Nanobody design against a HalOD1 output domain-containing protein

The target is a HalOD1 output domain-containing protein from Haloarculaceae.

Target sequence: MEHPKTLATSAEFVESVSPLEFDTESESFRATYHSGHDSTSLAVIAVVATALDREPQNLTPLQSVIEVDALDILMGSSTGPSNCDRISFAYHGFELTVTNEGVIKATSSRE

Starting nanobody, numbered sequentially along the chain: DVQLVESGGGLVQPGGSLRLSCAASESTISGYIMAWYRQGPGEQRELVAVILATGKSFYADSVKGRFTISRDNAKNMVYLLMSNLRPEDTAVYYCNRLWGGPWGQGTQVTVSS

A model of the two together, with the target as the first chain:
């Protein structure tokens, strides 16, 4: 058994998600991903799981707070609605903002 | 809610070092993002350093390379090692969960030339 550091039984991993960065002035986390290639909903889950040091399966299901299929379509398609440059929602105590340019920002939830 | 008590402040000459401690009680810090803040005379409180539950850390540009945040989850402690201190670092230092609740009394650090 050489180098068997497997993280999950499912090998699905969002490879384009950048290392998580934090801006101390705005008190926000930031990451990027390839929005035209990778699932937005999985990228959001990866960012939140990393920030909280939790396995993705131990998070509250994202579909309980937002329509994940709609999120993926709106953020992952260049033909999406002309007014959907970004989507914001609360998840796990974060206020998440996802842009059509593949940026995920996380700040304190207002609620 | 977690109760946080800061200690380790004092008077130090420029270029000196101090180690601040943050003792948590009533709740564990395990699984939480922890932070140090500071408030200088006449200034607003500002974030200085953040440490994730995994131990990965982030710093304000003004302290990067000079300060080190660390945690000991088993002892329920957070630390801030401050090196090469400057007069501008003079402030009351506070520990909290990132975006956390009530502030403690903090610990005074004074860097006097």
């Amino acid at each position: 058994m050489e180098h068997p550091k497997t993280l999950a039984t499912s090998a699905e991993f969002v490879e384009s998600v950048s290392p998580l960065e934090f801006d101390t002035e705005s008190e926000s986390f930031r990451a990027t991903y390839h929005s035209g290639h990778d699932s937005t909903s999985l990228a959001v889950i990866a960012v939140v799981a990393t920030a909280l040091d939790r396995e993705p399966q131990n998070l509250t299901p994202l579909q309980s707070v937002i329509e994940v299929d709609a999120l993926d379509i709106l953020m992952g398609s260049s033909t999406g609605p002309s007014n959907c440059d970004r989507i914001s929602f609360a998840y796990h105590g974060f206020e998440l903002t996802v842009t059509n340019e593949g940026v995920i920002k996380a700040t304190s939830s207002r609620e | 809610d977690v109760q946080l008590v800061e200690s380790g402040g004092g008077l130090v000459q420029p270029g000196g070092s101090l180690r601040l401690s943050c003792a948590a009680s009533e709740s564990t810090i395990s699984g939480y993002i922890m932070a140090w803040y500071r408030q200088g005379p006449g200034e607003q409180r500002e974030l200085v350093a953040v440490i994730l539950a995994t131990g990965k850390s982030f710093y304000a540009d003004s302290v990067k390379g000079r300060f080190t945040i660390s945690r000991d989850n088993a002892k329920n402690m957070v630390y801030l090692l401050m090196s090469n201190l400057r007069p501008e670092d003079t402030a009351v230092y506070y520990c909290n969960r990132l975006w956390g609740g009530p502030w403690g009394q903090g610990t005074q650090v004074t860097v006097s030339s």

All structures and effects described here are computed predictions, and none has been confirmed by experiment.

1. Tyrosine in place of Lys56, in the binder's CDR2, is predicted to be neutral. The lysine only grazes target Leu20, while the tyrosine rests against target Leu7. That new contact brings no clear advantage, so the starting design remains the incumbent.

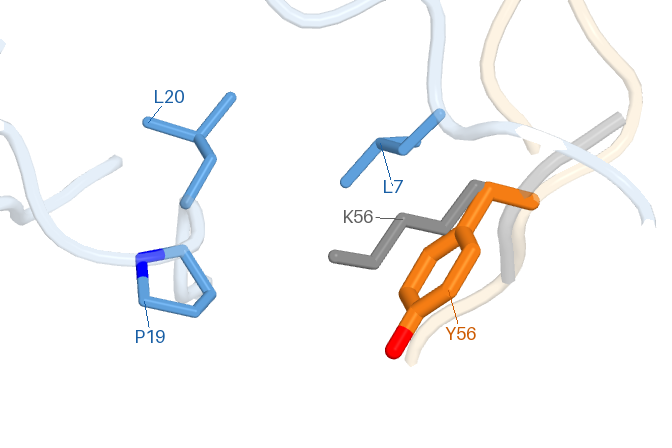
Tyrosine (orange) in place of Lys56 (gray), with target Leu7, Pro19 and Leu20 (blue). In every panel, a dashed line is a polar contact in that particular model; a bond that most other predictions lack is treated as absent in the text.

2. Valine in place of Leu98, in CDR3, is predicted to destabilize the complex severely. The leucine lies against Phe22 and Phe29, aromatic residues on the target's strands. The variant has no reliable modelled pose, so it is only an inference that valine is too short to cover these rings.

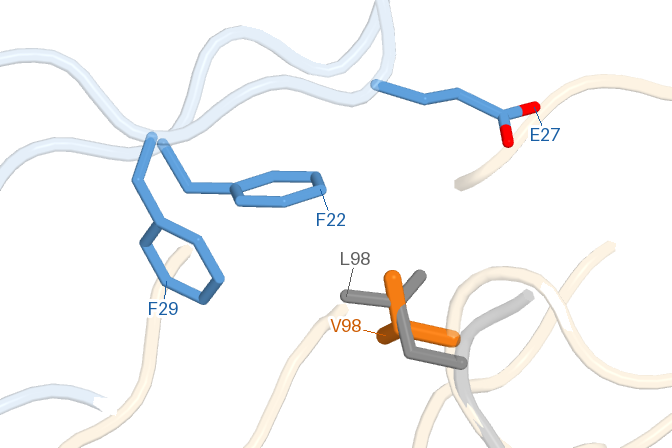
Valine in place of Leu98, with target Phe22, Glu27 and Phe29.

3. With tyrosine in place of Leu52, in CDR2, the predicted effect is strongly negative. The leucine meets target Phe29, whereas the variant cannot be placed on the target with confidence. A large, rigid ring may fit poorly in the space that leucine occupies.

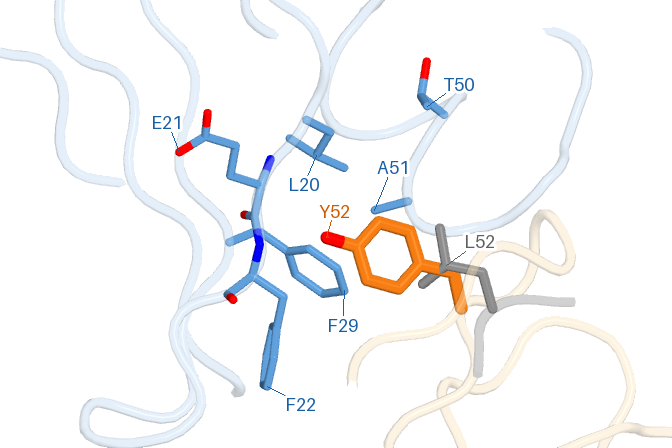
Tyrosine in place of binder Leu52, with target Leu20, Glu21, Phe22, Phe29, Thr50 and Ala51.

4. Leucine in place of Lys56 is predicted to make little difference. The lysine's faint touch on target Leu20 gives way to no persistent contact at all. Since charged, aromatic and aliphatic side chains fare alike, this position appears peripheral, and the incumbent keeps its lysine.

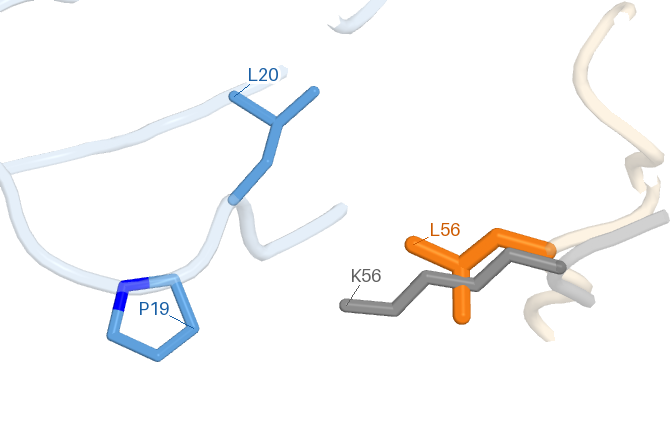
Leucine in place of Lys56, with target Pro19 and Leu20.

5. Serine in place of Trp99, in CDR3, is predicted to be deleterious. The tryptophan spreads across target Glu27, Phe29, Phe94, Thr107 and Ser108, and hydrogen-bonds to the backbone and side chain of Glu27. Serine merely brushes the target from Ser108 to Glu111. Binder Tyr37 gains a hydrogen bond to target Arg110, binder Trp103 meets the same arginine, and binder Leu98 reaches target Ser108, but these apparently cannot replace the broad indole surface.

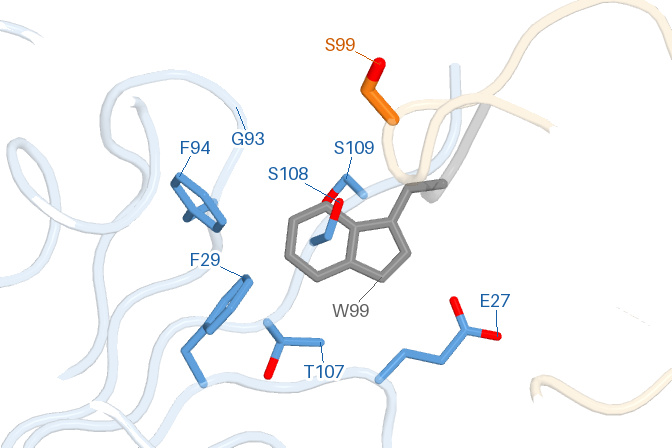
Serine in place of Trp99, with target Glu27, Phe29, Gly93, Phe94, Thr107, Ser108 and Ser109.

6. Glycine in place of binder Leu52 has a large negative predicted effect. It removes the side chain that meets target Phe29, and no dependable pose emerges. Lost nonpolar contact and a looser CDR2 backbone are both plausible causes.

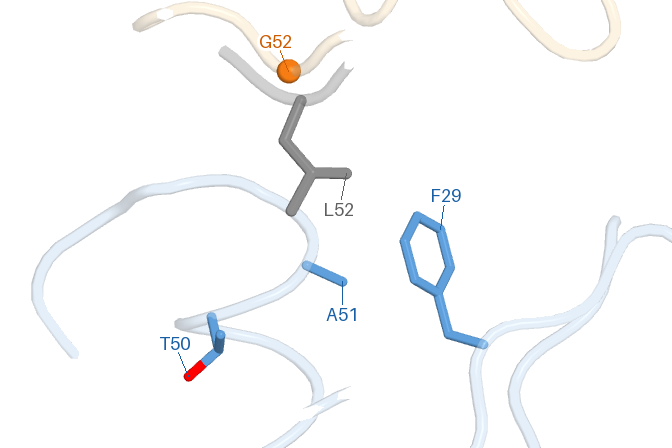
Glycine in place of binder Leu52, with target Phe29, Thr50 and Ala51.

7. Asparagine in place of binder Leu52 is predicted to be strongly deleterious. The pose is too uncertain to show new contacts. Asparagine is close to leucine in size, which suggests that its polar amide is a poor substitute for hydrocarbon beside target Phe29.

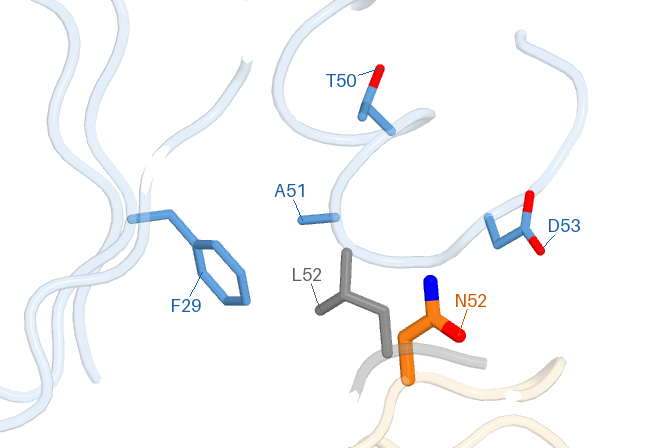
Asparagine in place of binder Leu52, with target Phe29, Thr50, Ala51 and Asp53.

8. Asparagine in place of Leu98 is predicted to destabilize the complex greatly. The leucine's fit against target Phe22 and Phe29 gives way to an uncertain arrangement. An amide buried against those rings would probably give up water without finding good hydrogen-bond partners.

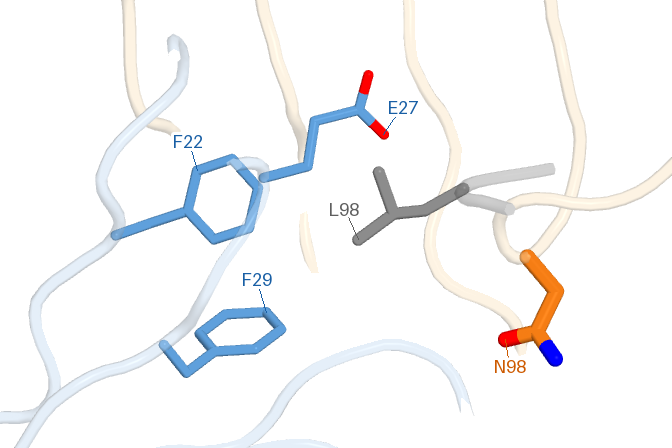
Asparagine in place of Leu98, laid onto the earlier design's pose, with target Phe22, Glu27 and Phe29.

9. For isoleucine in place of Leu98, the predicted effect is negative. Isoleucine still reaches target Phe22 but loses Phe29. Binder Ile33 picks up target Ala51, while binder Phe58 parts from target Leu20 and binder Trp99 loses its hydrogen bond to the side chain of target Glu27. Isoleucine matches leucine in size and is also nonpolar, so shape seems to matter: like valine, it branches next to the backbone.

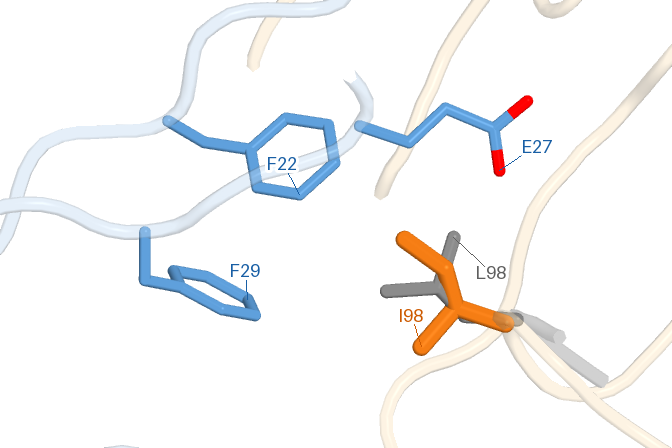
Isoleucine in place of Leu98, with target Phe22, Glu27 and Phe29.

10. Lysine in place of binder Leu52 is predicted to be neutral. Lysine preserves the contact with target Phe29, presumably through its hydrocarbon stem. It also lies against target Ala51 and Asp53, forms a salt bridge with that aspartate and hydrogen-bonds to the backbone of target Thr50, while binder Thr54 gains hydrogen bonds to Asp53. Against this, binder Phe58 loses target Leu20, binder Leu98 loses target Phe29, and binder Trp99 loses its bond to the side chain of target Glu27. Gains and losses appear to cancel, and the starting design stays the incumbent.

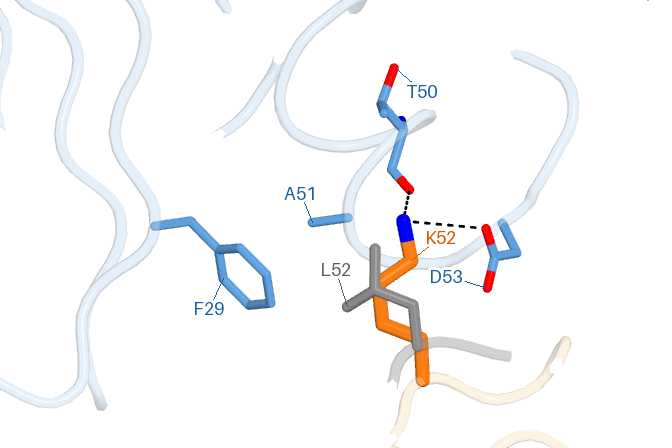
Lysine in place of binder Leu52, with target Phe29, Thr50, Ala51 and Asp53.

11. Serine in place of Thr54, in CDR2, is predicted to stabilize the complex greatly. Both residues sit against Asp53 in a target loop, so the contacts do not explain the gain. Dropping the methyl group while keeping the hydroxyl may let CDR2 settle more easily. The Ser54 design becomes the incumbent.

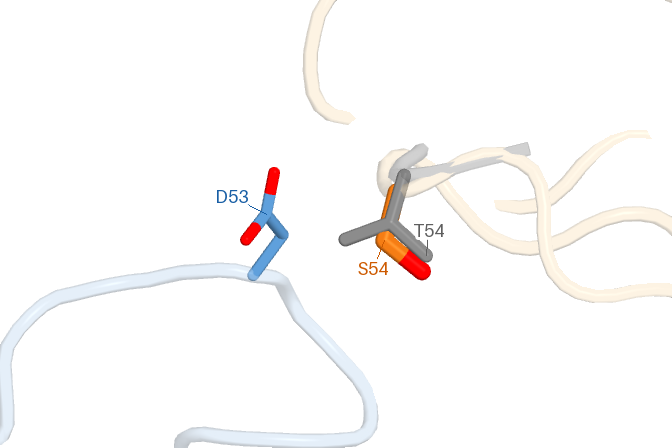
Serine in place of Thr54, with target Asp53.

12. Valine in place of binder Leu52 is predicted to be deleterious relative to the new incumbent. Either side chain touches target Phe29, so no lost partner accounts for the decline. The shorter valine may simply meet the ring less snugly.

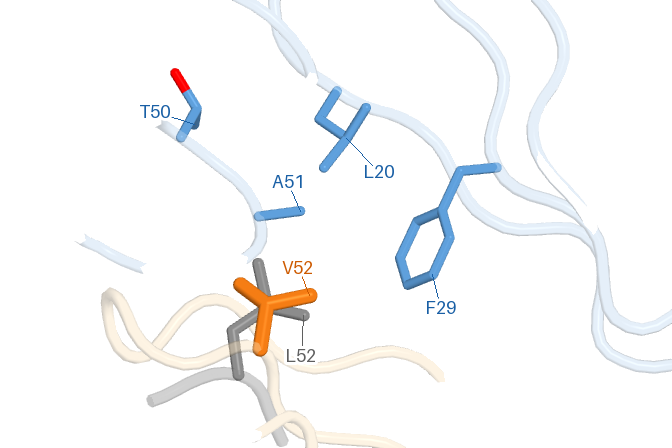
Valine in place of binder Leu52, with target Leu20, Phe29, Thr50 and Ala51.

13. With alanine in place of Ile33, in CDR1, the predicted effect is strongly negative. Isoleucine presses on target Phe29, whereas alanine only skims target Ala51. Binder Ala53 gains firmer contact with target Asp53, and the backbone of binder Ser54 hydrogen-bonds to it. These additions seem unable to offset the lost nonpolar cover on Phe29.

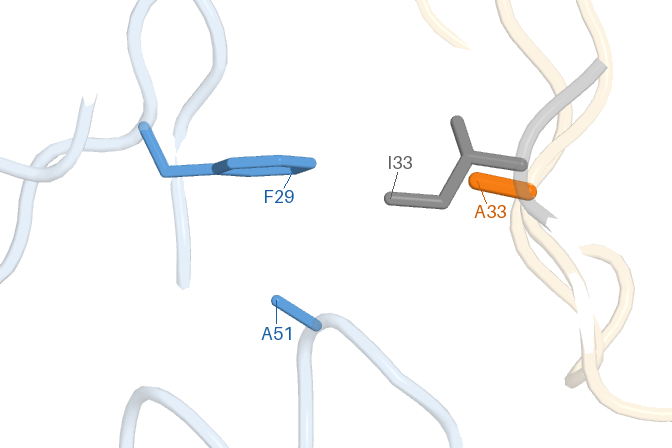
Alanine in place of Ile33, with target Phe29 and Ala51.

14. Asparagine in place of binder Leu52, now alongside Ser54, is predicted to destabilize the complex severely. As in trial 7, replacing the leucine that meets target Phe29 leaves no trustworthy pose. The nearby serine evidently does not make a short polar side chain acceptable here.

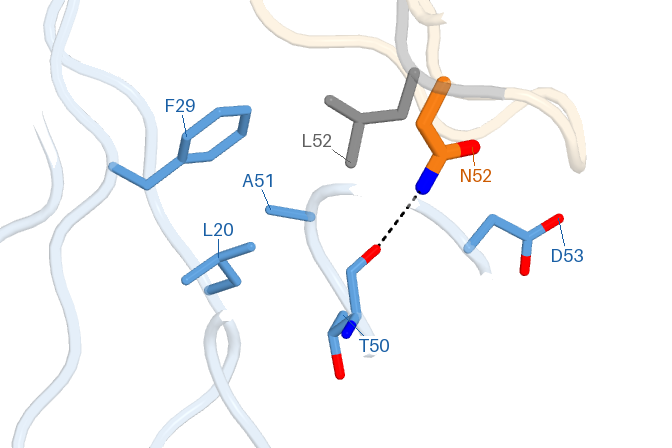
Asparagine in place of binder Leu52, with target Leu20, Phe29, Thr50, Ala51 and Asp53.

15. Proline in place of Ala53, in CDR2, is predicted to be beneficial. In the incumbent, the alanine makes only glancing contact with the target's Leu52 and Asp53. Proline settles against that target leucine, a helix residue, and binder Ile33 gains contact with target Phe94. The ring adds nonpolar surface and may also hold CDR2 in a suitable shape. Pro53 joins Ser54 in the incumbent.

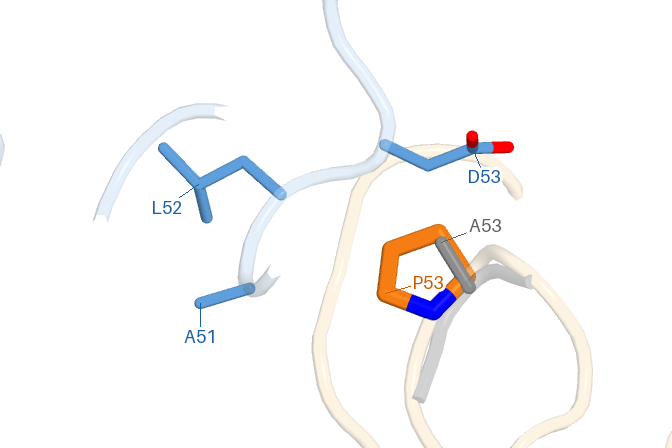
Proline in place of Ala53, with target Ala51, Leu52 and Asp53.

16. Glycine in place of Trp99 has a negative predicted effect. The tryptophan's hydrogen bonds and broad packing vanish, leaving only light touches on target Glu27, Ser108 and Arg110. Binder Tyr37 now hydrogen-bonds to Glu27, and binder Leu98 meets Ser108 and bonds to it through its own backbone. Binder Lys56, however, loses the hydrogen bond it makes in the incumbent to the backbone of target Leu20. As with serine, neighboring residues seem to compensate only partly, and Trp99 stays.

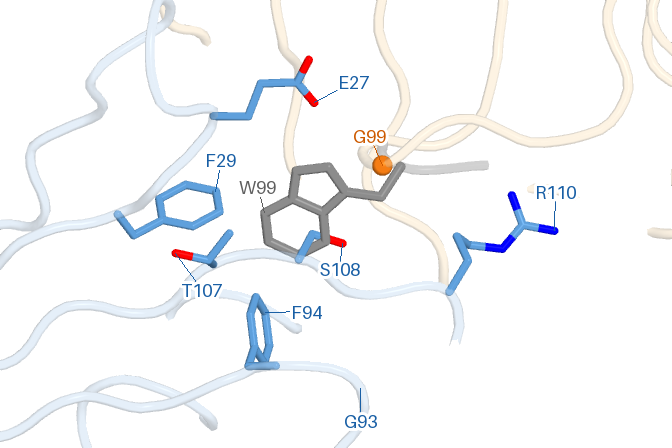
Glycine in place of Trp99, with target Glu27, Phe29, Gly93, Phe94, Thr107, Ser108 and Arg110.

The best design overall comes from trial 15, with proline in place of Ala53 and serine in place of Thr54. Its interface is modelled with confidence, and it is predicted to form a far more stable complex than the starting design.

Final sequence: DVQLVESGGGLVQPGGSLRLSCAASESTISGYIMAWYRQGPGEQRELVAVILPSGKSFYADSVKGRFTISRDNAKNMVYLLMSNLRPEDTAVYYCNRLWGGPWGQGTQVTVSS

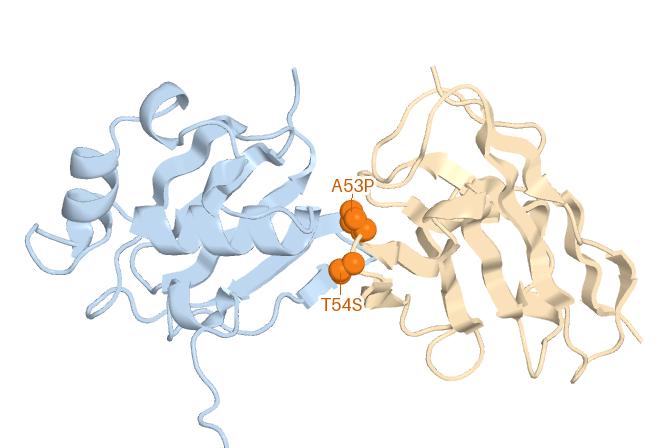
The whole final complex, with the target pale blue, the binder pale orange and the changed side chains, Pro53 and Ser54, as orange spheres.

The predictions favor a binder that covers target Phe22, Phe29 and Phe94 with well-fitted nonpolar side chains. On the binder, that means the bulk of isoleucine at 33, the shape of leucine at 98, and tryptophan at 99, which also hydrogen-bonds to target Glu27. Position 52 appears to need an aliphatic chain with enough reach, which leucine and lysine supply about equally well. Binder Leu47, Val50, Phe58 and Ala60 complete the surface over target Leu20 to Phe22, Thr24 and Glu27, though no trial tests them. Beside target Leu52 and Asp53, the predictions favor proline at binder position 53 and serine at 54, while position 56 is indifferent to the changes tried.

The predictions disfavor alanine at binder position 33, very small residues at 99, valine, isoleucine or asparagine at 98, and glycine, asparagine, valine or tyrosine at 52. New polar contacts bring no net predicted gain in any trial that also gives up packing on target Phe29.